Engineer: The target is an ABC transporter ATP-binding protein from Propionibacteriales: MSTLHAAGVWVSDGRRMLLAPTTASVSTGEIVAVHGDPGHRHTLFALALGGRLAEARGEVDVDGDASAATRQRQVALVDVPGVSEPDDVSALTTVVGEELAMAGRPAGRGPVDHWLTTNGLRPHRDDRIEDLPAGLRTLALARLASLRPGVQFLVLALPERNGIDPEAWLEDAIALADAGFGVLATMSTGIARHVERDHPGIRTVPFGNAEFTGAEFTGAEPDDDEPRTTEDDR

The starting binder is a nanobody, numbered sequentially along its chain: QVQLVESGGGLVQAGGSLRLSCVVSGSSAIIPRMGWYRQAPGKQRELVAAIAWNGFTKYVDSVKGRFTISKDNAKKTVYLQMNSLKPEDTADYFCNLDTGLPDEPNVWGQGTQVTVSS

Modelled complex:
Amino acid sequence: MSTLHAAGVWVSDGRRMLLAPTTASVSTGEIVAVHGDPGHRHTLFALALGGRLAEARGEVDVDGDASAATRQRQVALVDVPGVSEPDDVSALTTVVGEELAMAGRPAGRGPVDHWLTTNGLRPHRDDRIEDLPAGLRTLALARLASLRPGVQFLVLALPERNGIDPEAWLEDAIALADAGFGVLATMSTGIARHVERDHPGIRTVPFGNAEFTGAEFTGAEPDDDEPRTTEDDR
Amino acid sequence: QVQLVESGGGLVQAGGSLRLSCVVSGSSAIIPRMGWYRQAPGKQRELVAAIAWNGFTKYVDSVKGRFTISKDNAKKTVYLQMNSLKPEDTADYFCNLDTGLPDEPNVWGQGTQVTVSS
């Protein structure tokens, strides 16, 4: 069992808090919903969890290892706005081939067609990403990301932005958790209430609401650009 | 490893019904496609029905309208409801898991015998 832990994670542009201090955790085999009004904080939190936002403050670790390199290896950002969304004009076959190749799997035409058939996506093989039912692309990308060596956590940001039925992606998230992945999804509070009602075993956690003030900067700040040395010093 | 355990086979009269169950156990891979295959004596193993993770189903023509494949993700179980059984449905029935990756072998259950008497 491994745990991805965020402790008081926040982001500021120097005057405005873009992500208020947020605390959440997910273990392998677990699903956690982190909720708040739609906005860039969803993407910022996902980037911080994935070790891809040097500006983030607070702490993110996997089992106490806070290195960005560990999170980049173990945390997959699935269909995150502006970060890991596939190109709208790419064919589904191209996106699947690229994802299989990133996972170190056979990625030629035959393997891609087999994967699409096995996953019930063959009718869409030549569709552009922009023409897919939005839920299908997100769910397919989550399953493909789970194939990457070393991935233990899957992070989705605002999956409902693509018109995904919450029950459809929850069904897949439950299957991924049962397969031993930690699944963290950020969503609107309204969607989180549906999740809580229909799946009371899924933890729901709000984004922080604390307003950022200049007083919070008066102490020493961590160097956001300095690499963490814990993994490097083994 | 992933293991598949079938149950629900047996002897039934023609026109009767059986429900096969396949429980997936073990901690590992996403299960993109589950299927039921059958093998009669002296014949090759053939697909009967398959269900993808997104709920798409496929049936061999000879069972369409009589057999229904379904899944319960919470129970990690795939079912085959077999209605209006005929003596030609007599076979060993095998649960199958296909990851969709040609470099990974399919996983098979031990099989369960279905015998339909006339």

Analyst: All structures and binding effects here are computed predictions, not experimental measurements.

Engineer: What does P32L do in the binder's CDR1?

Analyst: Predicted binding is weaker, so the starting design remains the parent sequence. Pro32 rests against target Thr118, whereas the leucine candidate cannot be placed reliably. Leucine may be too bulky here.

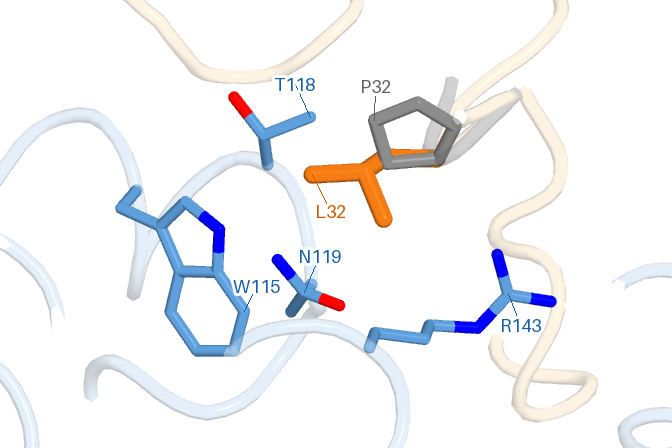
P32L near target Thr118 and Asn119, with the old side chain gray, the new one orange and target residues blue. Each close-up shows one of several predicted models, with close polar atoms joined by dashes; the text counts only contacts that most of the models share.

Engineer: How about R33Q/P102V, in CDR1 and CDR3?

Analyst: Predicted binding is much stronger, and this becomes the parent sequence. Gln33 touches target Thr118, as arginine does. Val102 keeps proline's contact with target Pro111 and also reaches Pro106 and His114. That broader nonpolar packing may help, though either substitution could be responsible.

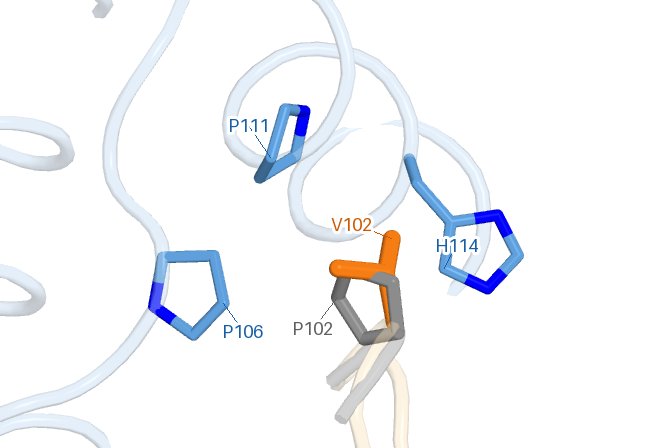
P102V with target Pro106, Pro111 and His114.

Engineer: And G100P/L101F in CDR3?

Analyst: That pair makes predicted binding much weaker. Pro100 presses on target Trp115, which glycine only grazes. Phe101 retains leucine's contact with target Leu147 and adds target Leu100, Arg105 and Trp115, while binder Thr99 gains a backbone hydrogen bond to target His114. These added contacts don't explain the loss; loop strain is one possibility.

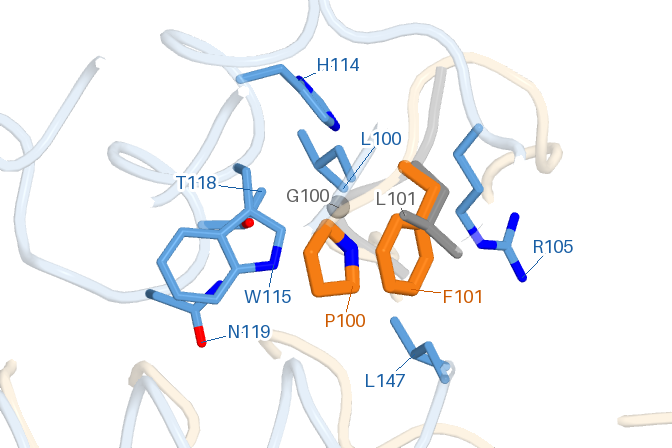
G100P/L101F with target Leu100, Arg105, Trp115 and Leu147.

Engineer: What happens with I31G/Q33D in CDR1?

Analyst: Binding is predicted to be weaker. Position 31 still only brushes target Arg143, and position 33 still meets target Thr118, so contacts offer no explanation. Glycine might loosen the loop, or aspartate's charge might be unwelcome.

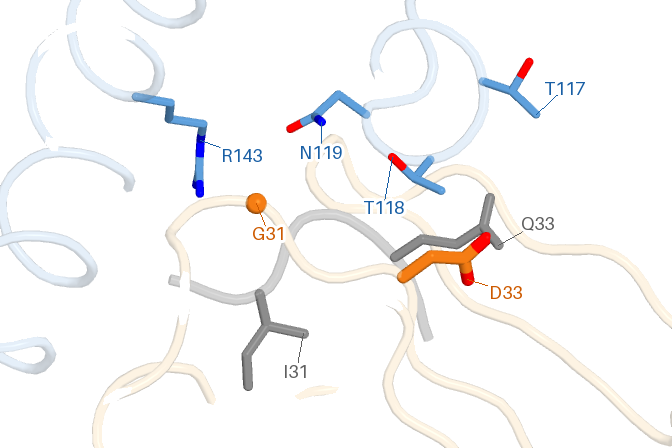
I31G/Q33D with target Thr118 and Arg143.

Engineer: What about F56V/V102P, in CDR2 and CDR3?

Analyst: This candidate has weaker predicted binding. Val56 keeps phenylalanine's contact with target Gly120 but loses Pro123, and restoring Pro102 gives up target His114. Binder Ala52 also loses its packing on target Asn119, and binder Asn54 its hydrogen bond to that residue's backbone. Both loops may fit less closely.

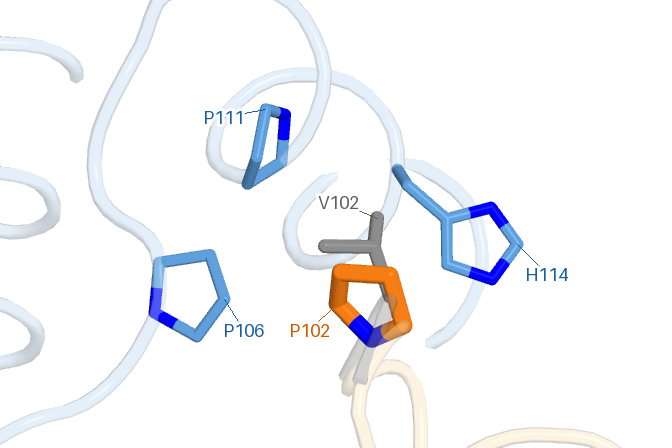
V102P with target Pro106, Pro111 and His114.

Engineer: How does I31Y fare in CDR1?

Analyst: Predicted binding is essentially unchanged, and the parent sequence keeps isoleucine. Either residue only skims target Arg143, suggesting that this side chain contributes little to the interface.

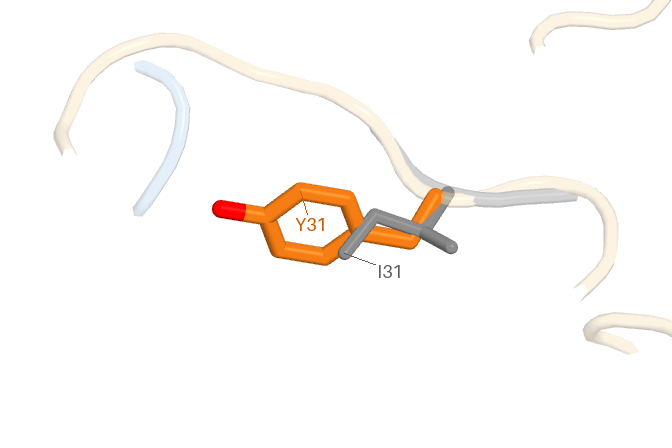
I31Y, with no target residue near enough to draw.

Engineer: And G100R in CDR3?

Analyst: Predicted binding is far weaker. Binder Gly100 lightly touches target Pro111, His114, Trp115 and Thr118, and with arginine no dependable binding arrangement emerges. A long, charged side chain probably fits poorly so near this target helix.

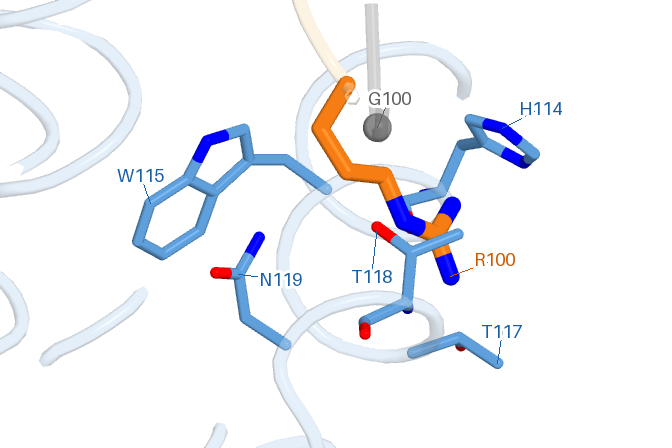
G100R laid onto the parent sequence's pose, beside target His114, Trp115 and Thr118.

Engineer: What does L101N/E104N do in the same loop?

Analyst: It gives much weaker predicted binding. In the parent sequence, Leu101 lies against target Leu147 and Glu104 forms a salt bridge with target Arg105. The candidate's placement is uncertain, but neutral, polar asparagines would presumably sacrifice both the hydrophobic contact and the charge pair.

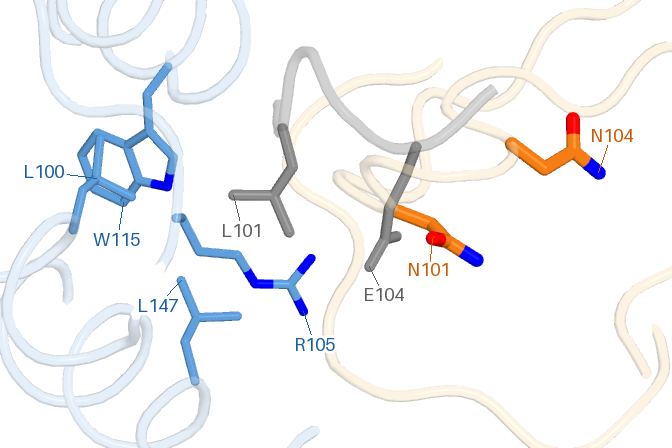
L101N/E104N laid onto the parent sequence's pose, near target Arg105 and Leu147.

Engineer: How about W53N/D98A, in CDR2 and CDR3?

Analyst: The prediction is much weaker binding. Trp53 hydrogen-bonds to target Asn119, including its backbone, and packs against target Asn119, Leu139, Arg143 and Asp172. Asn53 manages only packing on Arg143 and a hydrogen bond to Asp172. Ala98 loses aspartate's hydrogen bond to target His114 and scarcely reaches Thr118. Either loss could matter, and a new contact between binder Ile30 and target Leu147 apparently cannot compensate.

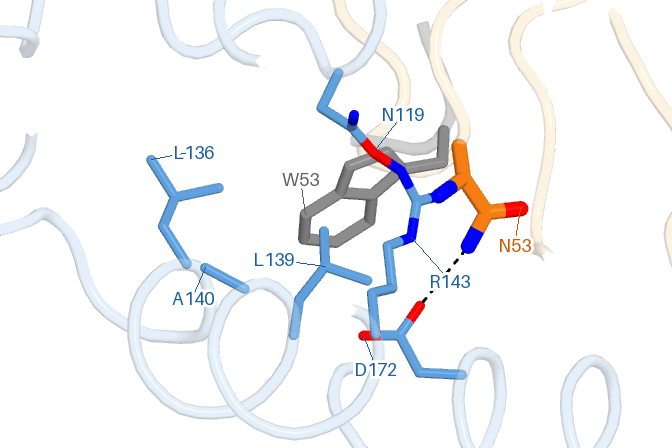
W53N with target Asn119, Leu139, Arg143 and Asp172.

Engineer: And A29R/L101E, in CDR1 and CDR3?

Analyst: Predicted binding becomes far weaker, with no trustworthy pose. Binder Ala29 hardly touches target Ala179, while Leu101 sits against target Leu147. Putting a charge at that hydrophobic contact is plausibly costly, though the arginine may contribute too.

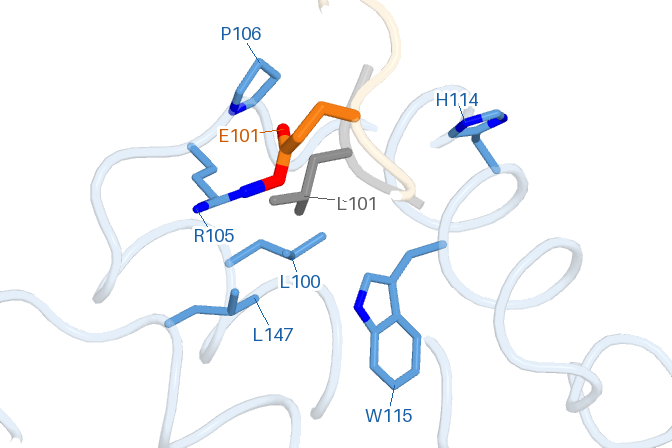
L101E with target Leu100, Trp115 and Leu147.

Engineer: What comes of D103W/E104Y in CDR3?

Analyst: Much weaker binding is predicted. Both acidic binder residues form salt bridges with target Arg105, and Asp103 also touches target Pro106. The aromatic replacements cannot supply those charge pairs, which may be why this candidate has no reliable placement.

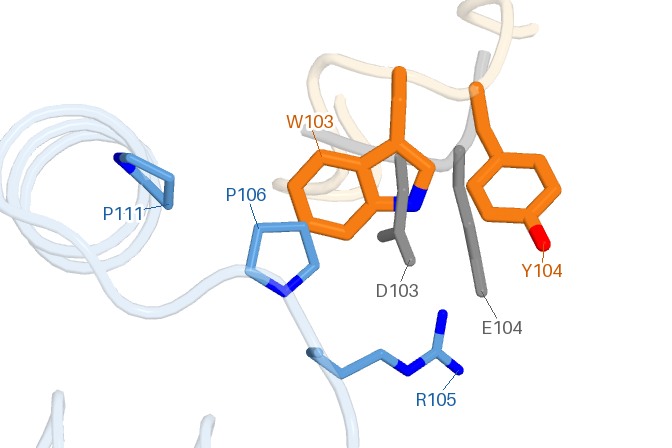
D103W/E104Y laid onto the parent sequence's pose, beside target Arg105 and Pro106.

Engineer: What about G100Y?

Analyst: Predicted binding is far weaker. Glycine's light contact with the target helix gives way to an uncertain pose. Since tyrosine is neutral, this suggests a limit on size or backbone shape beyond any effect of charge.

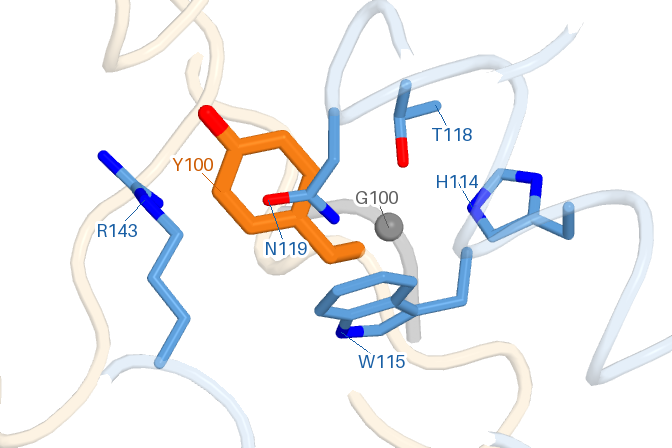
G100Y with target His114, Trp115 and Thr118.

Engineer: And D98S/G100E, both in CDR3?

Analyst: Here too, predicted binding is much weaker. Unlike glycine, Glu100 hydrogen-bonds to target Trp115 and Asn119, and the backbone of binder Thr99 bonds to target His114. But Ser98 loses aspartate's hold on target His114 and Thr118, while binder Ala52 and Asn54 lose packing on target Asn119 and Gly120, respectively. The new bonds may come at the expense of the surrounding fit.

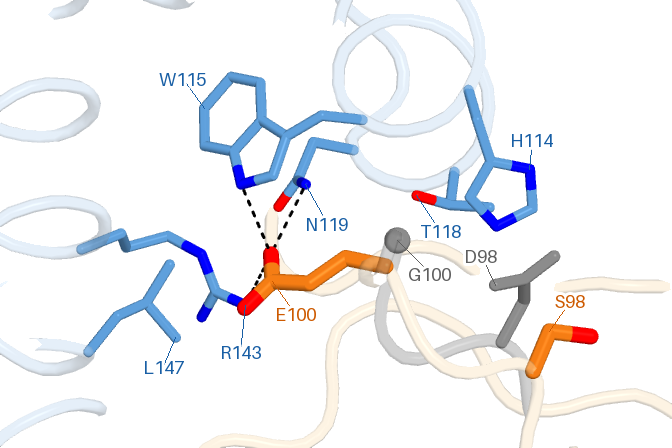
D98S/G100E with target His114, Trp115, Thr118 and Asn119.

Engineer: What does S28N/I30L do in CDR1?

Analyst: Predicted binding is stronger, making this the parent sequence. Asn28 settles against target Ala179, which serine only brushes. Leu30 keeps isoleucine's contacts with target Arg143 and Leu176 and adds Ala175 and Ala179. Fuller coverage of this largely nonpolar helical surface probably helps, though neither substitution is tested alone.

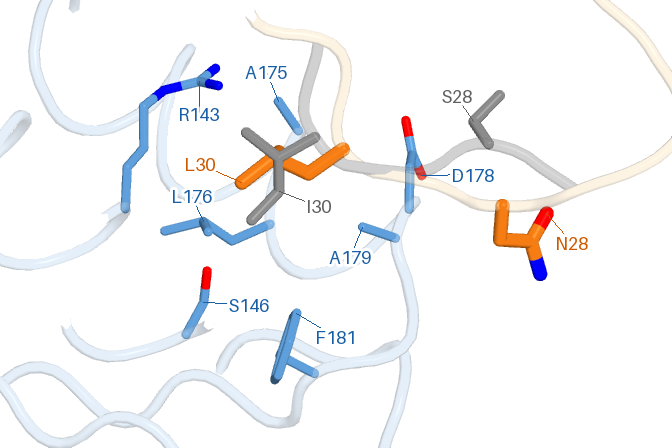
S28N/I30L with target Arg143, Ala175, Leu176 and Ala179.

Engineer: How about P32A in that loop?

Analyst: It gives stronger predicted binding and joins the parent sequence. Pro32 now only grazes target Thr118, Asn119 and Arg143, whereas alanine packs against Thr118 and Asn119. Binder Ile31 gains a backbone hydrogen bond to target Arg143, although binder Leu101 loses a contact with target Arg105. Alanine may let the loop settle closer, without proline's constraint or leucine's bulk.

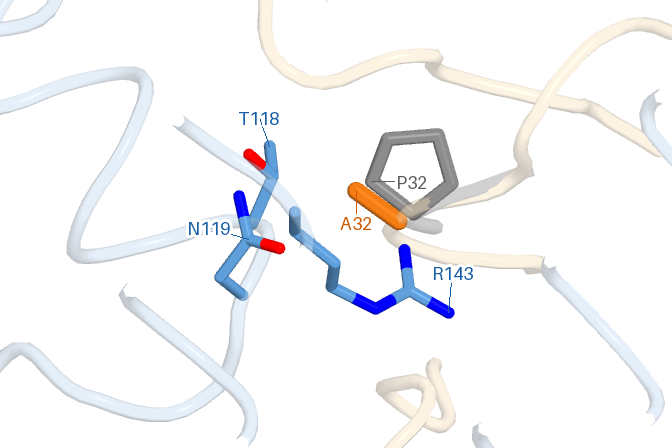
P32A with target Thr118, Asn119 and Arg143.

Engineer: And L30S/A32G?

Analyst: With those, predicted binding is weaker. Ser30 makes no lasting contact, giving up leucine's packing on target Arg143, Ala175, Leu176 and Ala179. Gly32 loses target Asn119 and only skims Thr118. Together they probably remove too much nonpolar surface.

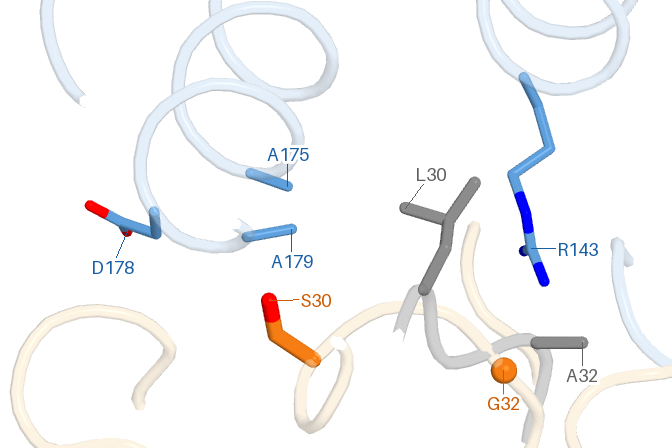
L30S/A32G with the parent binder laid onto the new pose, near target Arg143, Ala175 and Ala179.

Engineer: Which design is best overall?

Analyst: The one carrying S28N/I30L/P32A/R33Q/P102V, with a confidently modelled interface and much stronger predicted binding than the start: QVQLVESGGGLVQAGGSLRLSCVVSGSNALIAQMGWYRQAPGKQRELVAAIAWNGFTKYVDSVKGRFTISKDNAKKTVYLQMNSLKPEDTADYFCNLDTGLVDEPNVWGQGTQVTVSS

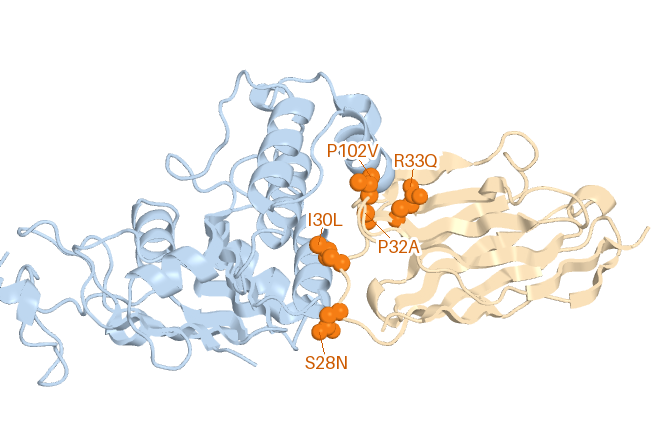
The whole final complex, with the target pale blue, the binder pale orange and side chains that differ from the start as orange spheres.

Engineer: So what does this target want from a binder?

Analyst: In CDR1, the predictions favor Asn28 and hydrophobic Leu30 against the target helix around Ala179, with small Ala32 beside target Thr118 and Asn119 and neutral Gln33 next to it. In CDR2, they favor aromatic Trp53 between target Asn119 and Arg143, polar Asn54 bonding to the target backbone, and aromatic Phe56 over target Gly120 and Pro123. In CDR3, they favor Asp98 bonding to target His114, hydrophobic Leu101 and Val102, and acidic residues at 103 and 104 facing target Arg105.

Many of these preferences rest on paired substitutions or contacts alone. The clearest individual lessons from the predictions are to keep binder Gly100 and to choose alanine over proline or leucine at position 32. They also argue against making the hydrophobic contacts polar, shrinking the CDR2 aromatics or removing the acidic pair.